# A nanobody against a Caldithrix zinc-finger protein

The target was a transcription factor zinc-finger domain-containing protein from an unclassified Caldithrix.

Target sequence: MICPHCNEPMIVVEYQQTEIDYCFGCQGIWLDQGELELLFQQPEKKLDLSAVTAFDKSKRRCPRCRKKMVKGNFPETTVEVDICRRDGGIWLDQGEILKIAEEHCEEQAFKNIYRFFSELFSDKNEMKEN

Starting nanobody, numbered sequentially along the chain: QVQLVESGGGLVQAGGSLRLSCAASGRTFSEYDFGWFRQAQGKEREFVATITSFLGIKYYTNSVKGRFTISRDDATNTVYLQMNSLKPEDTAIYYCAAKSAESGGPFIGTPDALYWGQGTQVTVSS

Predicted starting complex, target first:
């Protein structure tokens, strides 16, 4: 699968039995339908992405179906996300998952997500030094 | 010092399964990230799957998504690669590798490895 921001191949990262697609180059992530709920440890809660507000056309394409996505604010946040309306997947730029989790997760689940994504994001720049 | 010994390779029909094992010796298993890399005939050694020491974060190359599962057992100092739905393109020598858990970034590149096993052949026939 190709990153909708960088056009680079993405890799798979598994956290707590959820496989997500991750762009090493820009640190964005792709979540298939239902995967955000699993990351937030809320598998019974089906997030209705049609409730995304203020959406507009996106220039980014879905990495699965390649149709242009829509963009808008994730519910109860000011975080702008990209959504594939056909496949139900969501694209999050670097760090956006943490901002959403802070508003949508209970304290312990947020702490676990924060540790995971802080480890995932923090060390890449040191490897690319010169 | 870490020594790595792979086992479990062999010949299998397409669609079949194999489980690779990597026995690690040398005391400090918990200080390392581990992974599997593979090298097909005439190609560069490539990242397949890695697993971190602290949080058990698993990374996979896209071509094995949903088919391969990496795991580690700290009680037996062993790393596993469960390979399901094997394809002829998975044919390669599979190497176990270790990276210091304190060095930066996900373990997805061959330059990151401090230690390598000698490899085990996996051959998938059609």

All structures and binding outcomes here were computed, not measured.

## CDR3 and CDR2

We begin in the nanobody's CDR3, with isoleucine 108 to tyrosine and aspartate 112 to isoleucine. This variant's predicted affinity was lower than that of the starting sequence, our first working design. Tyr108 lay against the target's Ile11 and Phe24, just as isoleucine had, and position 112 made no lasting contact either way. The contacts left the decline unexplained.

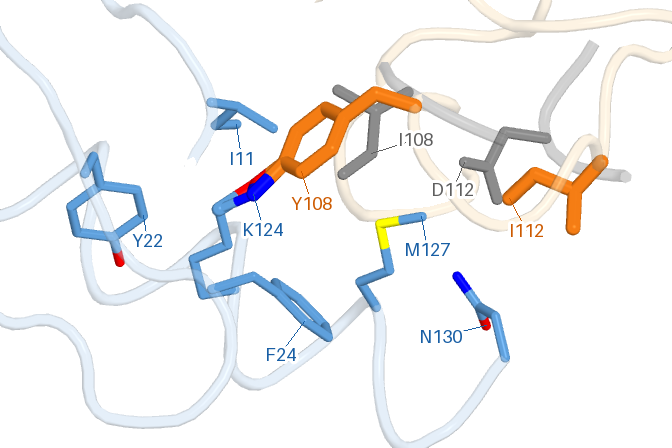
Isoleucine 108 to tyrosine and aspartate 112 to isoleucine near target Ile11 and Phe24, with old side chains gray, new ones orange and target residues blue. The close-ups each come from a single predicted structure, whose polar contacts are dashed; the text follows the consensus of the predictions, so the two can differ.

Next came lysine 58 to arginine in CDR2 and proline 106 to phenylalanine in CDR3. As a result, computed affinity decreased. Arg58 kept its backbone hydrogen bond to the target's Glu14 and added a salt bridge. Phe106 retained target Phe24 and traded Lys124 for Tyr22 and Leu120, while the nanobody's Leu55 left target Arg115. Notice that a new salt bridge did not guarantee a better design.

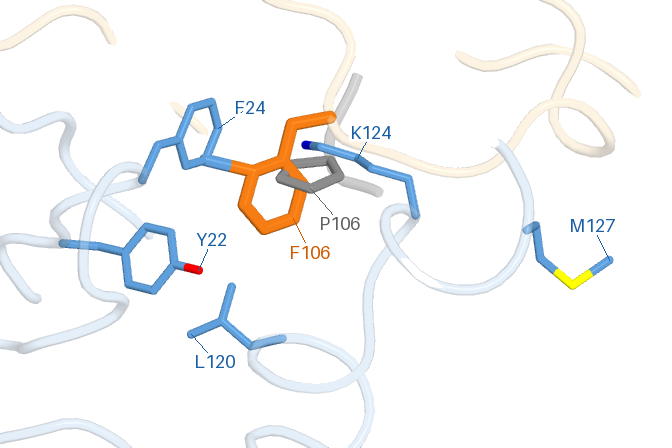
Proline 106 to phenylalanine, with target Tyr22, Phe24, Leu120 and Lys124.

With leucine 55 to tryptophan in CDR2 and glycine 104 to valine in CDR3, predicted binding was weaker than for the working design. Leucine had rested on both Arg115 and Glu119 of a target helix, whereas tryptophan met only Glu119. Position 104 still only grazed the target. The nanobody's Lys58 gained a salt bridge to target Glu14, but its Ile108 lost target Phe24, so reduced packing may have been the cost.

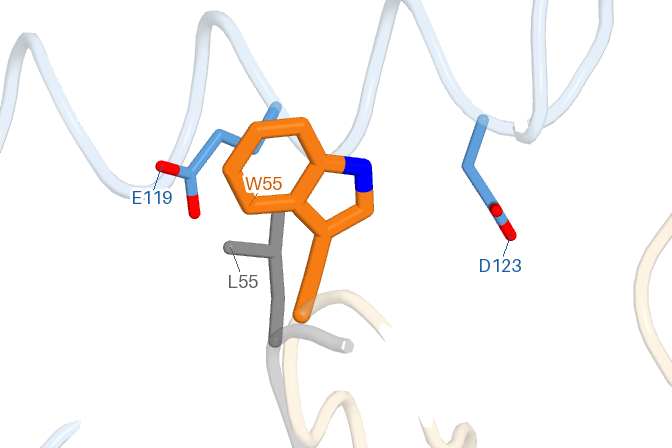
Leucine 55 to tryptophan near target Glu119 and Asp123, with the old binder laid onto the new pose.

## The target's strands and helix

The variant with tyrosine 59 to leucine in CDR2 and aspartate 112 to methionine performed better in the prediction and became the working design. Tyrosine had touched the target's Val13 and Leu120; leucine settled against Ile11 and Val13, plausibly a good match for those branched, nonpolar strand residues. The nanobody's Leu55 also gained a backbone hydrogen bond to target Glu119. Met112 had no consistent partner, though we cannot exclude an indirect contribution.

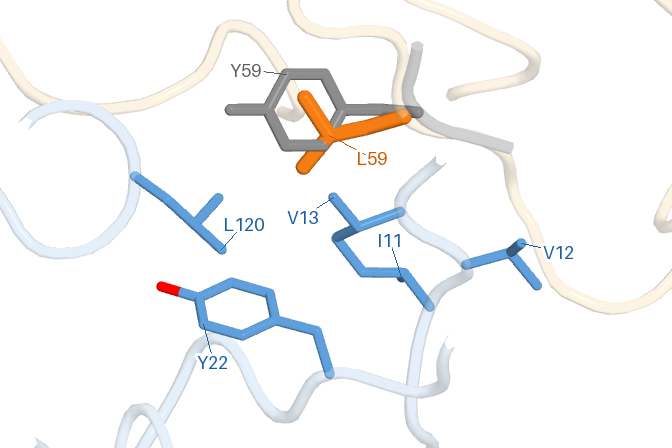
Tyrosine 59 to leucine, with target Ile11, Val13 and Leu120.

Now consider isoleucine 57 to glutamate with leucine 59 to proline, both in CDR2. The predicted verdict was a large reduction in binding, and no reliable pose emerged. Ile57 had leaned on the target's Phe116 and Glu119, an unpromising home for a negative charge. Proline may also have distorted the backbone between nanobody Lys58 and Tyr60, which hydrogen-bonded to the target's strand. Either mutation could have been responsible.

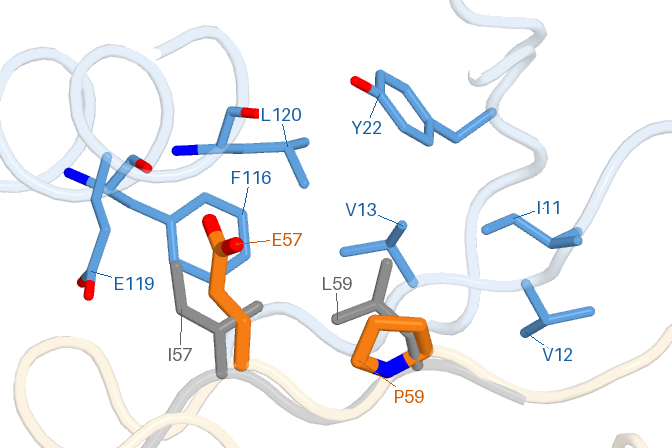
Leucine 59 to proline and isoleucine 57 to glutamate, laid onto the earlier pose beside target Ile11, Val13, Phe116 and Glu119.

The variant carrying phenylalanine 54 to glutamate and isoleucine 57 to phenylalanine, again in CDR2, was expected to bind less avidly than the working design. Phe57 added the target's Tyr15 and Leu120 to its partners. But where Phe54 had covered target Glu119, glutamate merely brushed Arg115, perhaps repelled by the like charge. The nanobody also lost Leu55's backbone bond to Glu119 and Leu59's contact with target Ile11.

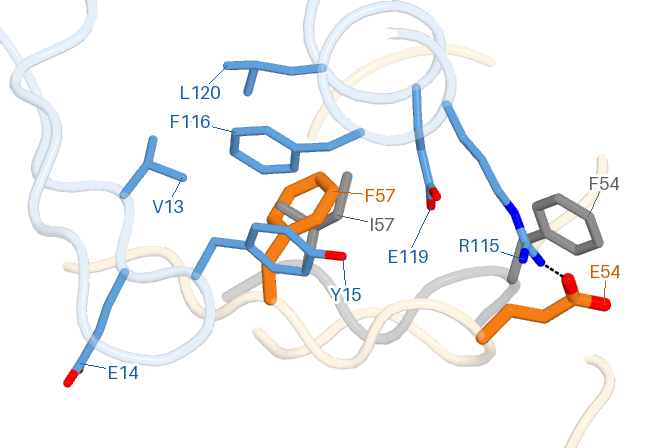
Isoleucine 57 to phenylalanine and phenylalanine 54 to glutamate, with target Tyr15, Arg115, Phe116 and Glu119.

With threonine 52 to isoleucine in CDR2 and glycine 104 to alanine, the variant's computed affinity appeared far lower. It could not be placed with any certainty. The old residues had only skimmed the target, Thr52 at Glu119 and Gly104 at Lys124, so the contacts explained little. One possibility is that threonine's hydroxyl suited the neighboring carboxylate better than a hydrocarbon could.

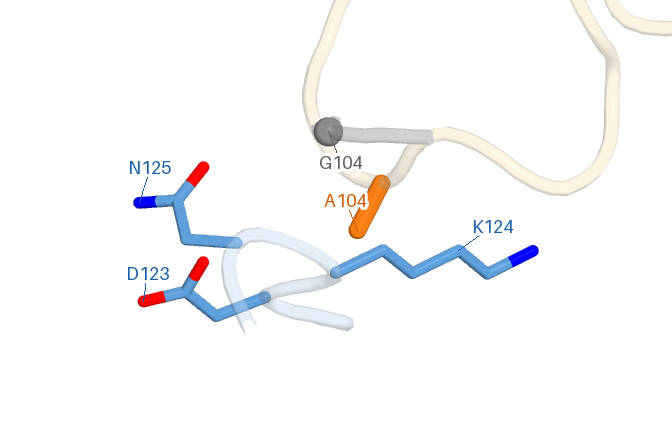
Glycine 104 to alanine, laid onto the earlier pose near target Asp123, Lys124 and Asn125.

## Around the target's Glu119 and Lys124

After serine 103 to arginine in CDR3 and proline 106 to phenylalanine, predicted affinity held about level, and the working design stayed. Arg103 gave up serine's faint contact with the target's Lys124, while Phe106 reached beyond Phe24 to Leu120 and Asn125. The pose moved, creating hydrogen bonds from nanobody Asn62 to target Asp21 and from nanobody Gly105 to the Lys124 backbone, but breaking Leu55's bond to target Glu119. Gains and losses may have cancelled.

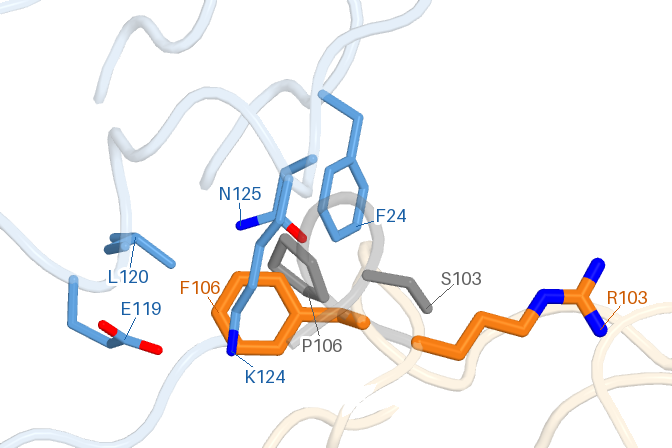
Proline 106 to phenylalanine and serine 103 to arginine, with target Phe24, Leu120, Lys124 and Asn125.

With leucine 55 to tyrosine and CDR3's glutamate 102 to tryptophan in place, modelled binding was weaker. Tyr55 still lay on the target's Arg115 and Glu119 but lacked leucine's backbone hydrogen bond, which may have mattered. Trp102 found no firm seat, exchanging a glancing contact with target Lys124 for equally light ones with Met127 and Lys128.

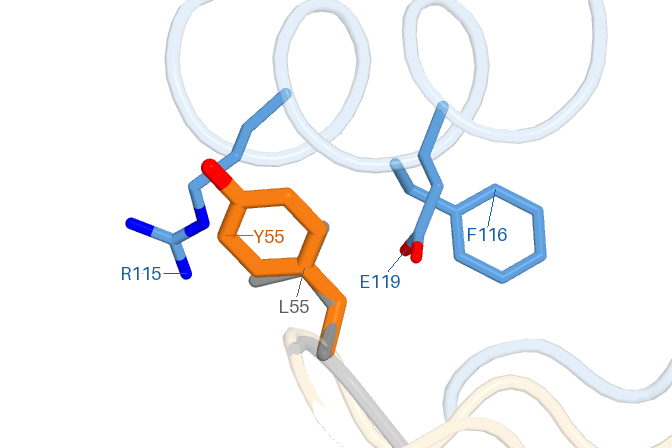
Leucine 55 to tyrosine, with target Arg115, Phe116 and Glu119.

Then came phenylalanine 54 to histidine, with proline 111 to arginine in CDR3. This variant outperformed the working design in the prediction and replaced it. His54 touched the target's Glu119 more lightly than phenylalanine had, and position 111 remained without a regular partner. Elsewhere, the nanobody's Leu55 and Ile57 both reached target Tyr15, while its Leu59 left Val13. CDR2 may have seated itself better, though neither mutation can claim that alone.

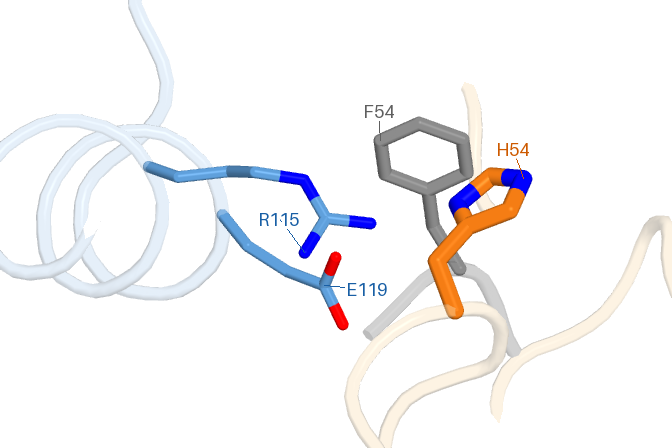
Phenylalanine 54 to histidine, with target Arg115 and Glu119.

For isoleucine 57 to leucine with proline 106 to leucine, the prediction was sharply reduced binding. Leu57 kept the target's Phe116 but lost Tyr15 and Glu119, and Leu106 touched Phe24 where proline had touched Tyr22. The nanobody's Thr52 lost its hydrogen bond to Glu119, and its Leu55 lost Tyr15. New contacts with target Val12, Val13 and Asp21 apparently could not compensate. Even an isomer, it seems, may fit a site quite differently.

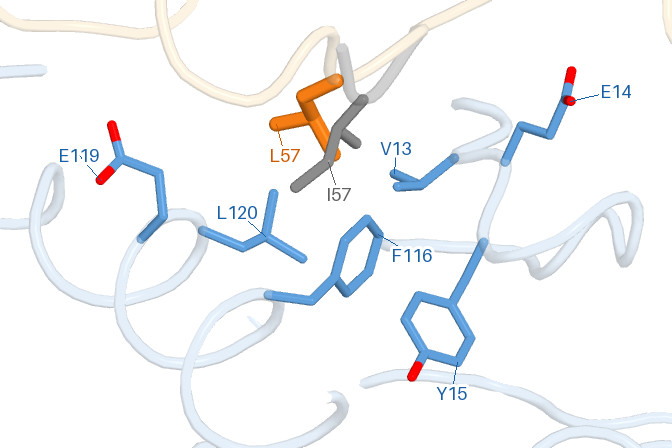
Isoleucine 57 to leucine, with target Tyr15, Phe116 and Glu119.

The variant with glutamate 102 to tyrosine and glycine 104 to tyrosine was expected to bind more avidly, and it became the working design. Both positions had scarcely reached the target. Now Tyr102 lay against its Lys124, and Tyr104 against its Phe121 and Asp123; a broad ring with a polar tip plausibly suits such mixed surfaces. The nanobody's Lys99 also gained a hydrogen bond to target Ser122, while its Ile57 and Tyr60 picked up target Leu120 and Glu14, respectively.

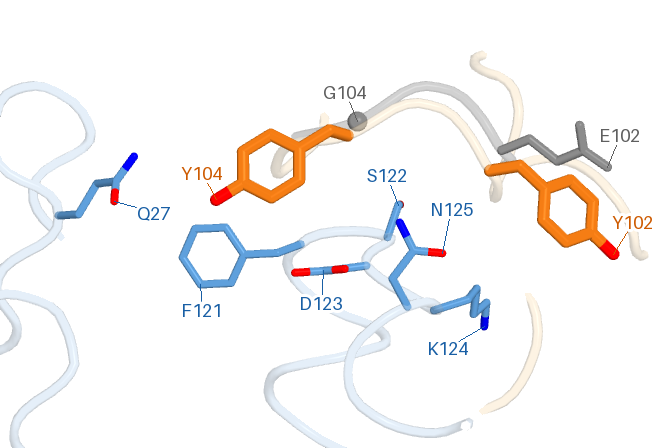
Glycine 104 to tyrosine and glutamate 102 to tyrosine, with target Phe121, Ser122, Asp123 and Lys124.

## Tyr15, Glu119 and Ser122 on the target

Back in CDR2, with serine 53 to isoleucine and leucine 55 to asparagine, predicted affinity appeared far below the working design's. Ile53 lost serine's slight touch on the target's Glu119. Asn55 hydrogen-bonded to Glu119 but abandoned Tyr15 and Arg115, probably being too small and polar to cover them. The pose shifted, adding packing along the target's strand while the nanobody's Thr52 and His54 lost their hydrogen bonds to Glu119.

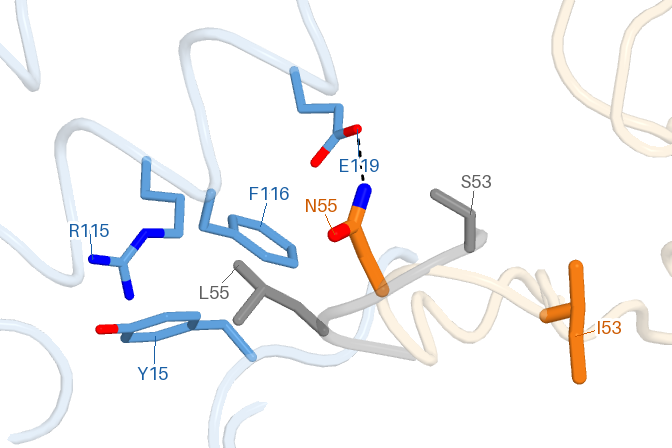
Leucine 55 to asparagine and serine 53 to isoleucine, with target Tyr15, Arg115 and Glu119.

In CDR3, alanine 101 to leucine with proline 106 to tryptophan lowered computed affinity. Leu101 lost alanine's backbone hydrogen bond to the target's Ser122. Proline had nestled among target Tyr22, Leu120 and Phe121; tryptophan kept Leu120 and spread to Phe24, Glu119, Lys124 and Asn125. The nanobody moved, gaining a salt bridge from its Lys58 to target Glu14 but losing the Thr52 and His54 bonds to Glu119. The added bulk may have displaced both loops.

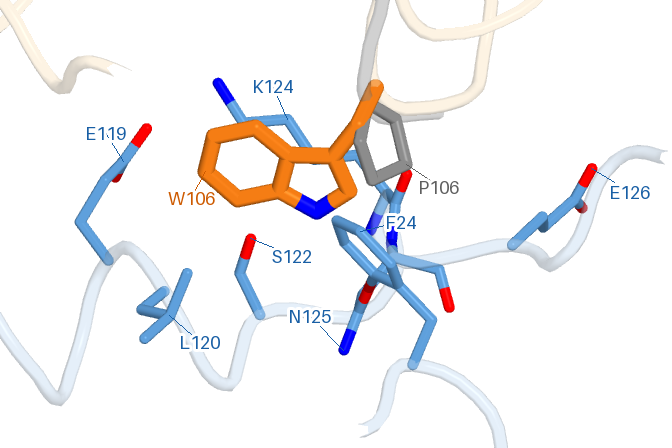
Proline 106 to tryptophan near target Phe24, Leu120 and Lys124, with the old binder laid onto the new pose.

With leucine 55 to asparagine and alanine 101 to phenylalanine, predicted binding was much weaker than for the working design. Again Asn55 held the target's Glu119 but not Tyr15 or Arg115, and Phe101 lost the bond to target Ser122. The pose shifted toward more strand packing, without the nanobody's Thr52 and His54 bonds to Glu119. Two steep declines sharing Asn55 cast suspicion on it, although it was never tested alone.

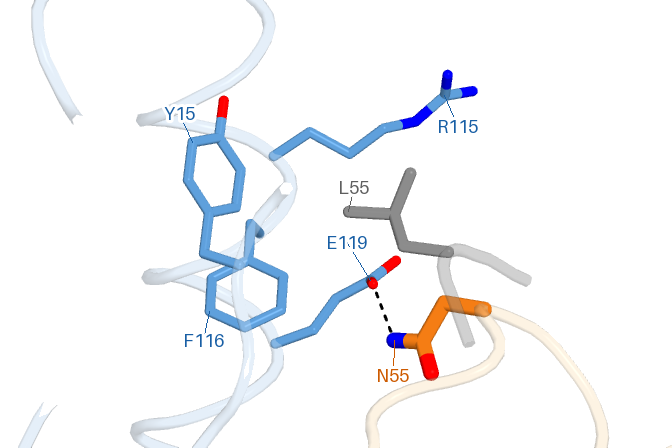
Leucine 55 to asparagine, with target Tyr15, Arg115, Phe116 and Glu119.

## The interface as a whole

The best design overall was the variant that introduced the two tyrosines, carrying His54, Leu59, Tyr102, Tyr104, Arg111 and Met112. Its interface was modelled with confidence, and its predicted binding was far better than at the start.

Final sequence: QVQLVESGGGLVQAGGSLRLSCAASGRTFSEYDFGWFRQAQGKEREFVATITSHLGIKLYTNSVKGRFTISRDDATNTVYLQMNSLKPEDTAIYYCAAKSAYSYGPFIGTRMALYWGQGTQVTVSS

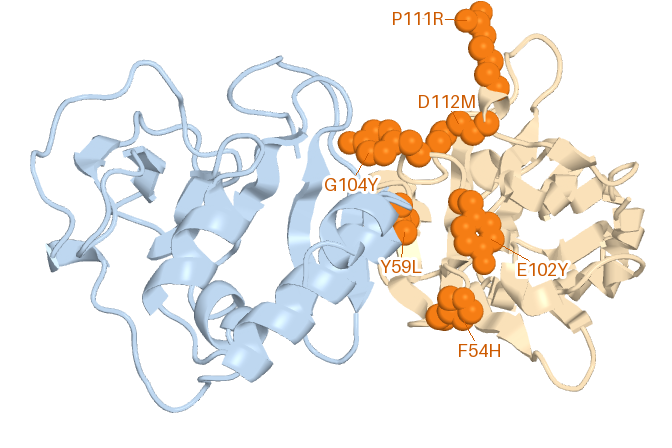
The final complex, with the target pale blue, the binder pale orange and side chains that differ from the start as orange spheres.

So what did this target want? Along its strand, the predictions favored backbone hydrogen bonds from nanobody Lys58 and Tyr60 to target Glu14 and Val12, with a framework salt bridge from Lys65 to target Glu19. Nonpolar nanobody side chains, Phe47, Leu59 and Ile108, gathered around target Ile11.

At the helix, they favored branched hydrocarbons, nanobody Leu55 and Ile57, spread over target Tyr15, Arg115 and Phe116. Target Glu119 was held by the nanobody's small, polar Thr52 and by backbone bonds from His54 and Leu55.

In CDR3, they favored a compact proline at 106 against target Tyr22, Leu120 and Phe121, and tyrosines at 102 and 104 over target Lys124, Phe121 and Asp123. Between those partners, target Ser122 formed hydrogen bonds with nanobody Lys99, Ala101 and Ser103.

Because mutations came in pairs, the cautions are tentative. The predictions argued against acidic residues at nanobody positions 54 and 57, proline at 59, asparagine or large rings at 55, and extra bulk at 101 or 106. Above all, they did not reward new contacts that came at the expense of the hydrogen bonds around the target's Glu119.